# Fitting a minibinder to a strand edge of a DUF5348 protein

An exposed β-strand poses a double chemical problem: its backbone needs precisely aligned hydrogen-bond partners, while the surrounding side chains need a surface of matching shape and polarity. On this target, a DUF5348 domain-containing protein from Ktedonobacteraceae, those side chains mixed isoleucines and aromatic rings with charged arginines.

Target sequence: MINQHEGGLSPGVLRYNTHHHKLQLNGQLLTPEVWIEICVFHRWIPGQVQSDAAGWYLQTRNHIGIRLRAGLTARVYVAQSPSCQETPLP

Starting 90-residue minibinder: PPNGPLLIDLEPIVEGGVAKAMLVRAGRLVSSEREAKRVARYIVRNLFLGSPVRKVFVERVHVSGKRWRVTLLIDKDKRISSAFQKLPPQ

Folding the sequences together gives this model.
């Protein structure tokens, strides 16, 4: 029995799907406006997936957009993640 | 910024299976070296507070005159990582 629900909560590596022209995470295609976190060093940075003419990015609350690309470590955003509760931003 | 987020690219520098540094490139060119340093400070304050900045590269780019690209090389904050490893369970 495959535990598919944990795949969406577990960290994974973003991959680009050339057929759908979309990023995918743990085998699931991402769509604009969904929320994910990317791992920067030891911090999970939450943001909303967006796109523009140059590609995909994660819009964060600090008015910084982080370009999304294959190879980044990410996970589905969980507002109350106990093991990775976001530390207070400076 | 007048419109949209500041877009950046992140590239982890991995050595021996461990991310030791982060290469950060701003996607917006700026018109002066002073502006480039402001952009670099903004990125560090909002995403990398507590992480040592090893280098800031401010490169002149021939695109419509004198334009500058900001690239940061940021080390993982070893002090913060060590503190988290030694903290008692919360």
């Amino acid at each position: 029995m495959i535990n598919q629900h944990e795949g969406g909560l577990s960290p994974g590596v973003l991959r680009y799907n050339t057929h759908h022209h979309k990023l995918q995470l743990n085998g699931q295609l991402l769509t604009p406006e969904v929320w994910i976190e990317i791992c920067v060093f030891h911090r999970w940075i939450p943001g909303q997936v967006q796109s523009d003419a140059a590609g995909w990015y994660l819009q964060t609350r600090n008015h910084i957009g982080i370009r999304l690309r294959a190879g980044l470590t990410a996970r589905v955003y969980v507002a109350q993640s106990p093991s990775c509760q976001e530390t207070p931003l400076p | 910024p007048p419109n949209g987020p500041l877009l950046i690219d992140l590239e982890p520098i991995v050595e021996g299976g461990v991310a030791k540094a982060m290469l950060v490139r701003a996607g917006r060119l700026v018109s002066s070296e002073r502006e480039a340093k402001r952009v670099a400070r903004y990125i560090v304050r909002n995403l990398f507070l507590g992480s040592p900045v090893r280098k800031v590269f401010v490169e002149r780019v021939h695109v419509s005159g004198k334009r500058w690209r900001v690239t940061l090389l940021i080390d993982k904050d070893k002090r913060i990582s060590s503190a988290f490893q030694k903290l008692p369970p919360q």

All structures and binding effects described here were computed predictions, not measurements.

In the starting model, binder Leu6 and Ile8 paired their backbones with target His63, Gly65 and Arg67. The binder's first helix covered target Asn62, Ile64 and Ile66, and the following loop reached target Val40 and Phe41. Each mutant was built on the best design so far, called the reference, and its mutations were carried forward only if it improved on that design.

## 1. Alanine in place of Leu47, leucine in place of Ile74

This pair weakened predicted affinity for the target. Binder Leu47 had rested against target Ile45, Ile64 and Ile66, whereas alanine reached only Ile64. Binder Leu74 made fuller contact with target Phe41. Stripping cover from the isoleucines was the likelier cause, though the mutations were not separated.

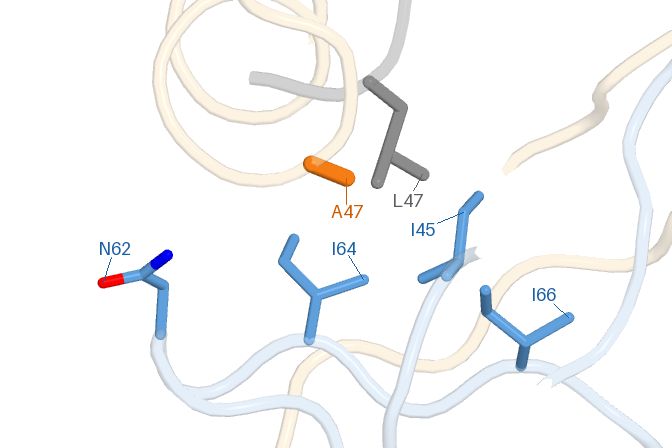
Alanine in place of binder Leu47, with the old side chain gray, the new one orange, and target Ile45, Asn62, Ile64 and Ile66 blue. Dashes in these pictures mark polar contacts in a single prediction; the text counts only contacts that most of the models share.

## 2. Phenylalanine in place of Tyr42

Modelled binding held steady against the reference. Removing the hydroxyl cost a hydrogen bond to the backbone of target Asn62, but the ring stayed on target Ile64. That bond apparently contributed little.

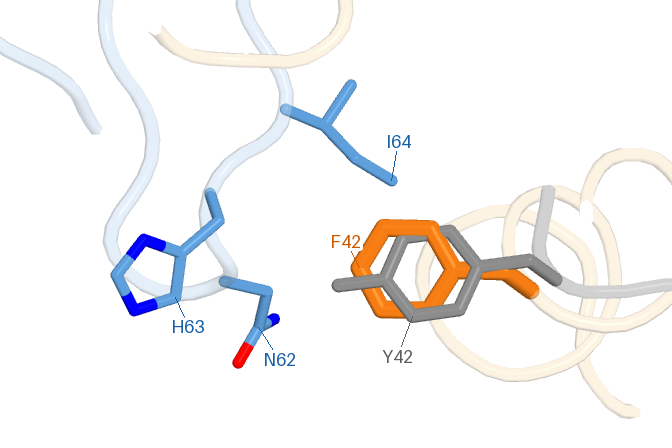
Phenylalanine in place of binder Tyr42, with target Asn62, His63 and Ile64.

## 3. Glutamate in place of Asp9

This mutation made no appreciable difference to predicted complex formation. Both acids lay against target Arg67, so the extra methylene preserved charge and partner alike.

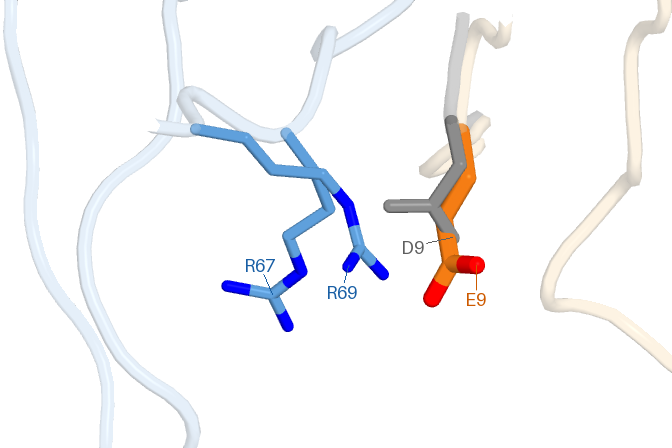
Glutamate in place of binder Asp9, with target Arg67 and Arg69.

## 4. Alanine in place of Leu6

Put simply, this mutant was predicted to stick far less tightly. The backbone hydrogen bonds to target His63 and Gly65 survived, but binder Pro5 lost contact with target Tyr57 and Gly65, and binder Asp9 with target Arg67. Leucine may have held the strand in position, a job that small, helix-favoring alanine would do poorly.

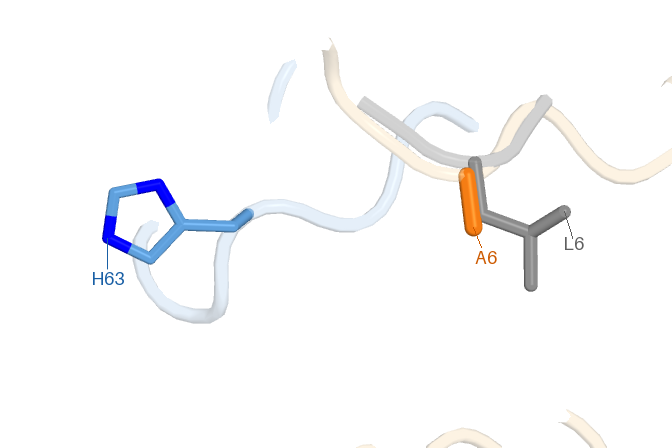
Alanine in place of binder Leu6, with target His63.

## 5. Phenylalanine in place of Ile8, leucine in place of Asp75

Once these mutations were made, the computed interaction was undermined. Binder Phe8 kept the strand pairing and touched target Ile64, but gave up target Ile66. Binder position 75 only grazed target Phe41 either way. The ring may have fitted poorly beside the paired strands, although a cost from replacing the aspartate could not be excluded.

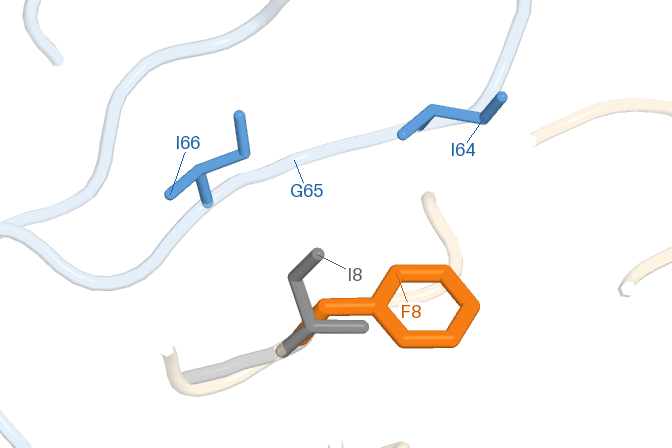
Phenylalanine in place of binder Ile8, with target Ile64, Gly65 and Ile66.

## 6. Methionine in place of Lys20, tyrosine in place of Met22

Together these left predicted affinity about as it was. Binder Tyr22 retained target Phe41, added Val40 and hydrogen-bonded to the Cys39 backbone, while binder Met20 hardly reached the target. Binder Glu11 also met target Arg69, but binder Asp9, Leu10 and Phe48 lost contacts, perhaps cancelling the gains.

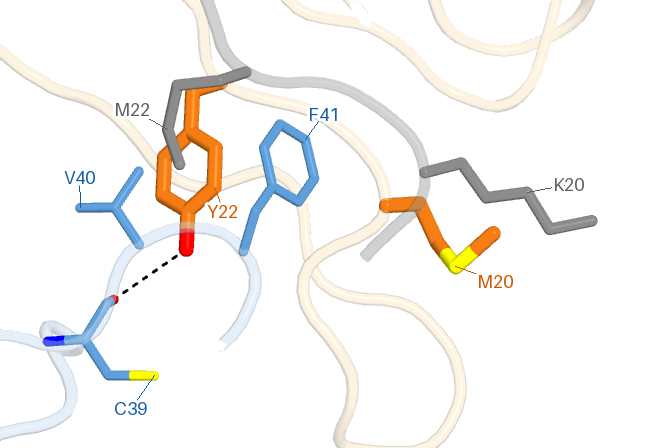
Tyrosine in place of binder Met22 and methionine in place of Lys20, with target Cys39, Val40 and Phe41.

## 7. Lysine in place of Tyr42

Computed binding stayed level with the reference. Lysine kept the hydrogen bond to the target Asn62 backbone and lay along Asn62 and Ile64. Its hydrocarbon stem seemed an adequate substitute for a ring.

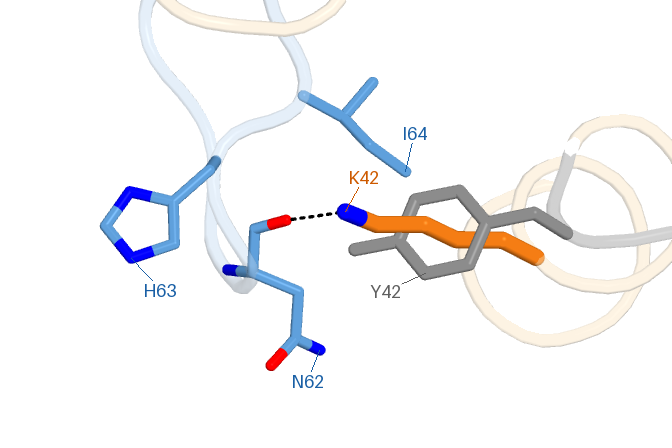
Lysine in place of binder Tyr42, with target Asn62, His63 and Ile64.

## 8. Tyrosine in place of Leu7, lysine in place of Leu47

The predicted consequence for complex formation was a large loss. Binder Leu7 had covered target Tyr57 and Gly65, and Leu47 the target's isoleucine cluster, but the mutant could not be placed reliably, so its contacts were unknown. Burying a charge among isoleucines was a plausible cause, with tyrosine's share unresolved.

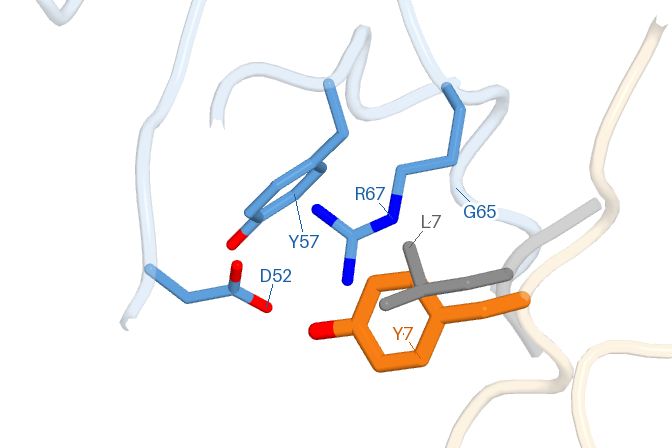
Tyrosine in place of binder Leu7, with target Asp52, Tyr57, Gly65 and Arg67.

## 9. Tyrosine in place of Ser51, phenylalanine in place of Ile74

This binder was expected to stick about as tightly as before. Both original residues had merely brushed target Phe41, and both new rings settled against it. Binder Tyr51 also contacted target Val40 and Arg43 and hydrogen-bonded to the Val40 backbone. The contacts did not explain why this brought no benefit.

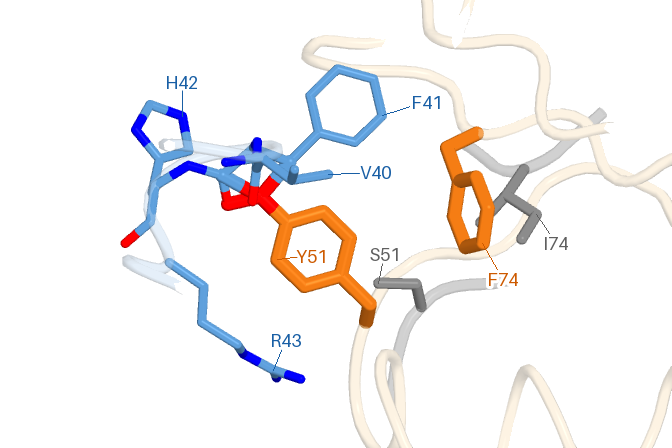
Tyrosine in place of binder Ser51 and phenylalanine in place of Ile74, with target Val40, Phe41, His42 and Arg43.

## 10. Phenylalanine in place of Leu7

With this mutation made, the modelled interaction was preserved. The ring kept target Tyr57 and Gly65 and extended to Arg67, while binder Pro5, Leu10 and Phe48 shed some packing. Position 7 evidently had room for an aromatic, which cast more suspicion on the lysine in mutant 8.

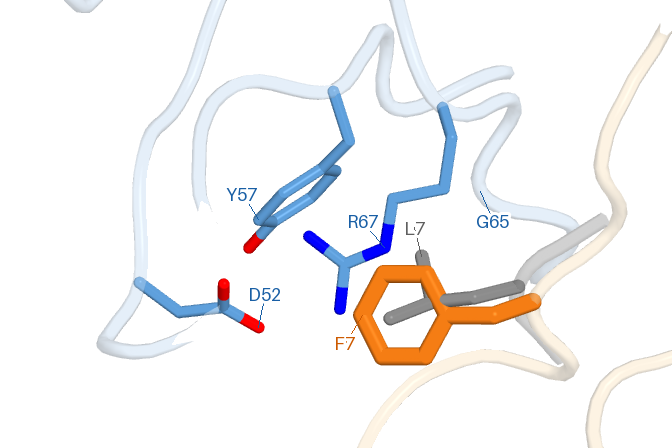
Phenylalanine in place of binder Leu7, with target Asp52, Tyr57, Gly65 and Arg67.

## 11. Leucine in place of Asn46

This mutation lowered predicted affinity. Asparagine had sat against target Asn62; leucine turned to target Ile64 instead, and binder Leu47 lost its contact there. The new side chain seemingly abandoned a polar partner and competed with its own neighbor.

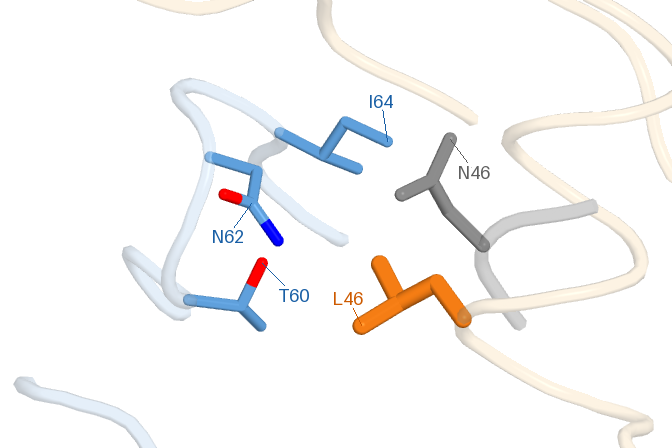
Leucine in place of binder Asn46, with target Thr60, Asn62 and Ile64.

## 12. Lysine in place of Leu7, methionine in place of Ile43

Modelled binding deteriorated relative to the reference. Binder Lys7 kept leucine's partners and formed a salt bridge with target Asp52, but also brought its positive charge near target Arg67. Binder Met43 lost isoleucine's faint touch on target Ile64. Repulsion, altered helix packing or both could have outweighed the salt bridge.

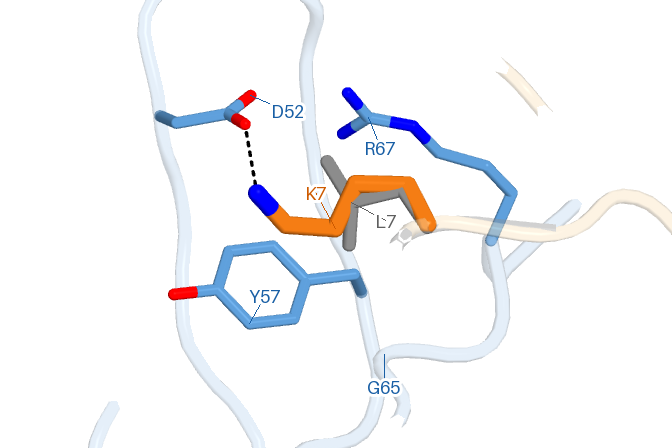
Lysine in place of binder Leu7, with target Asp52, Tyr57, Gly65 and Arg67.

## 13. Histidine in place of Asn46

For computed complex formation, this made essentially no difference. Histidine stayed against target Asn62, as asparagine had, and hydrogen-bonded to it. Set beside the leucine result, this suggested that the position preferred a polar side chain.

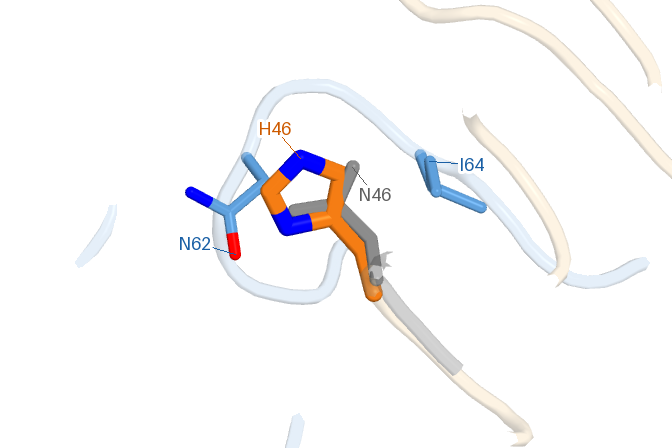
Histidine in place of binder Asn46, with target Asn62 and Ile64.

## 14. Valine in place of Ile8

In plain terms, this mutant was predicted to stick more tightly, and it became the reference. Valine kept the backbone bonds to target Gly65 and Arg67 and the packing against Ile64 and Ile66. A smaller β-branched residue may have seated the strand more comfortably, though the contacts showed no clear cause. Binder Leu10 left target Val40, as it had in several weaker and unchanged mutants, so that contact was a poor guide to outcome.

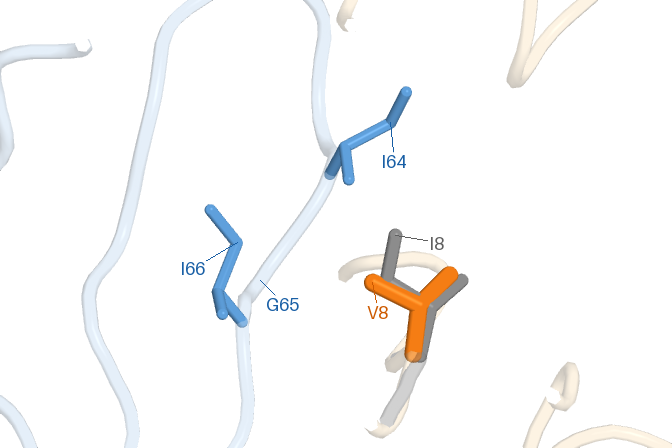
Valine in place of binder Ile8, with target Ile64, Gly65 and Ile66.

## 15. Glutamine in place of Lys20, isoleucine in place of Leu49

Added to the Val8 reference, this pair improved predicted affinity, and both were carried forward. Binder Gln20 skimmed target Phe41, where lysine had made no lasting contact, and position 49 stayed at the fringe of target Arg43. Binder Ser51 now rested on target Phe41. The loop may have shifted favorably, but neither mutation could be credited alone.

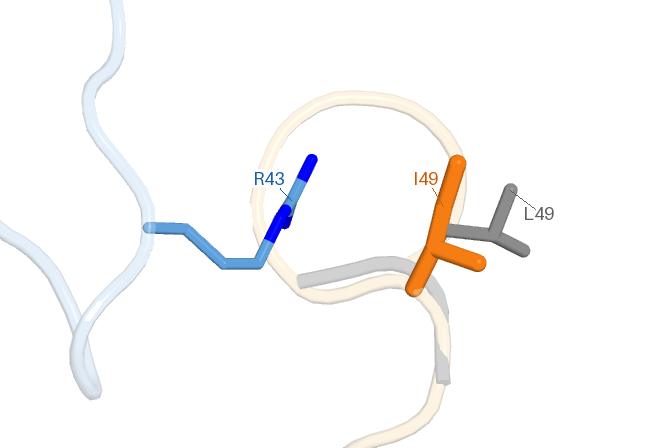
Isoleucine in place of binder Leu49, with target Arg43.

## 16. Valine in place of Pro12, lysine in place of Gly50

Once both were introduced, the computed interaction was severely undermined relative to the new reference. Binder Pro12 had only grazed target Arg69, and neither Gly50 nor the replacements engaged the target steadily. Yet binder Phe48 lost target Val40 and Phe41. Proline and glycine have unusual backbone preferences, so a change in local shape was a reasonable inference.

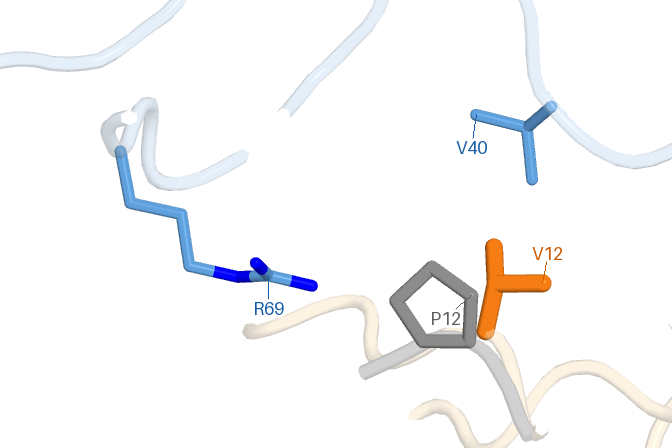
Valine in place of binder Pro12, with target Val40 and Arg69.

## 17. Asparagine in place of Pro1, lysine in place of Gly50

This pair weakened predicted affinity. Neither position held a stable target contact before or after, but target Phe41 exchanged binder Ser51 for Ile74. A second setback involving Lys50 suggested that the loop needed glycine, although that mutation was never tested alone.

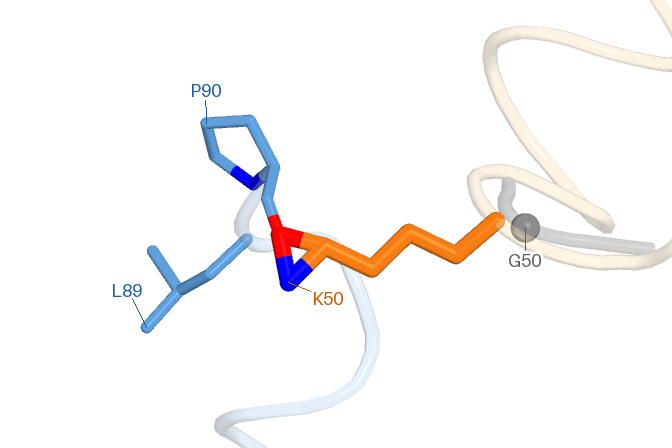
Lysine in place of binder Gly50, with target Leu89 and Pro90.

## The best design and what the target wanted

Mutant 15 was the best overall, carrying valine in place of Ile8, glutamine in place of Lys20 and isoleucine in place of Leu49. It was predicted to bind better than the start, with a confidently modelled interface.

Final sequence: PPNGPLLVDLEPIVEGGVAQAMLVRAGRLVSSEREAKRVARYIVRNLFIGSPVRKVFVERVHVSGKRWRVTLLIDKDKRISSAFQKLPPQ

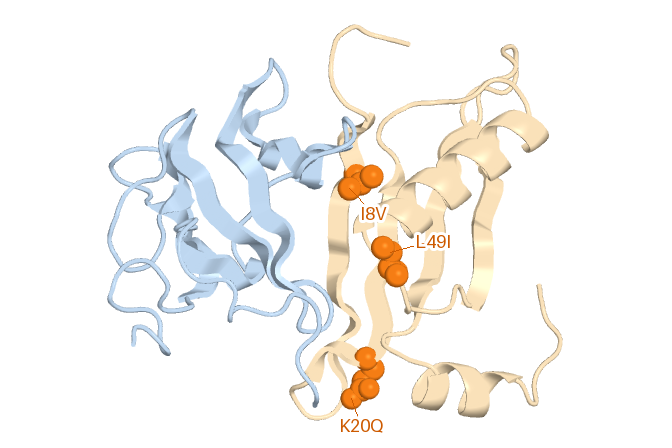
The whole final complex, with the target pale blue, the binder pale orange and side chains that differ from the start as orange spheres.

The predictions favored a binder strand paired with target His63, Gly65 and Arg67, with leucine at binder position 6, leucine or phenylalanine at 7, and compact valine at 8. On the helix, they favored Leu47 over the target's isoleucine cluster and a polar residue at 46 facing target Asn62, while position 42 accepted tyrosine, phenylalanine or lysine. In the loop, the best model kept binder Phe48 on target Val40 and Phe41, with Gly50 intact.

The predictions argued directly against alanine at binder position 6 and leucine at 46. From paired mutations, and so less certainly, they discouraged alanine or lysine at 47, phenylalanine at 8, and lysine at 7 or 50. Extra aromatics around target Phe41 brought no predicted gain; the improvements came from modest substitutions that preserved the strand pairing and the hydrophobic center of the interface.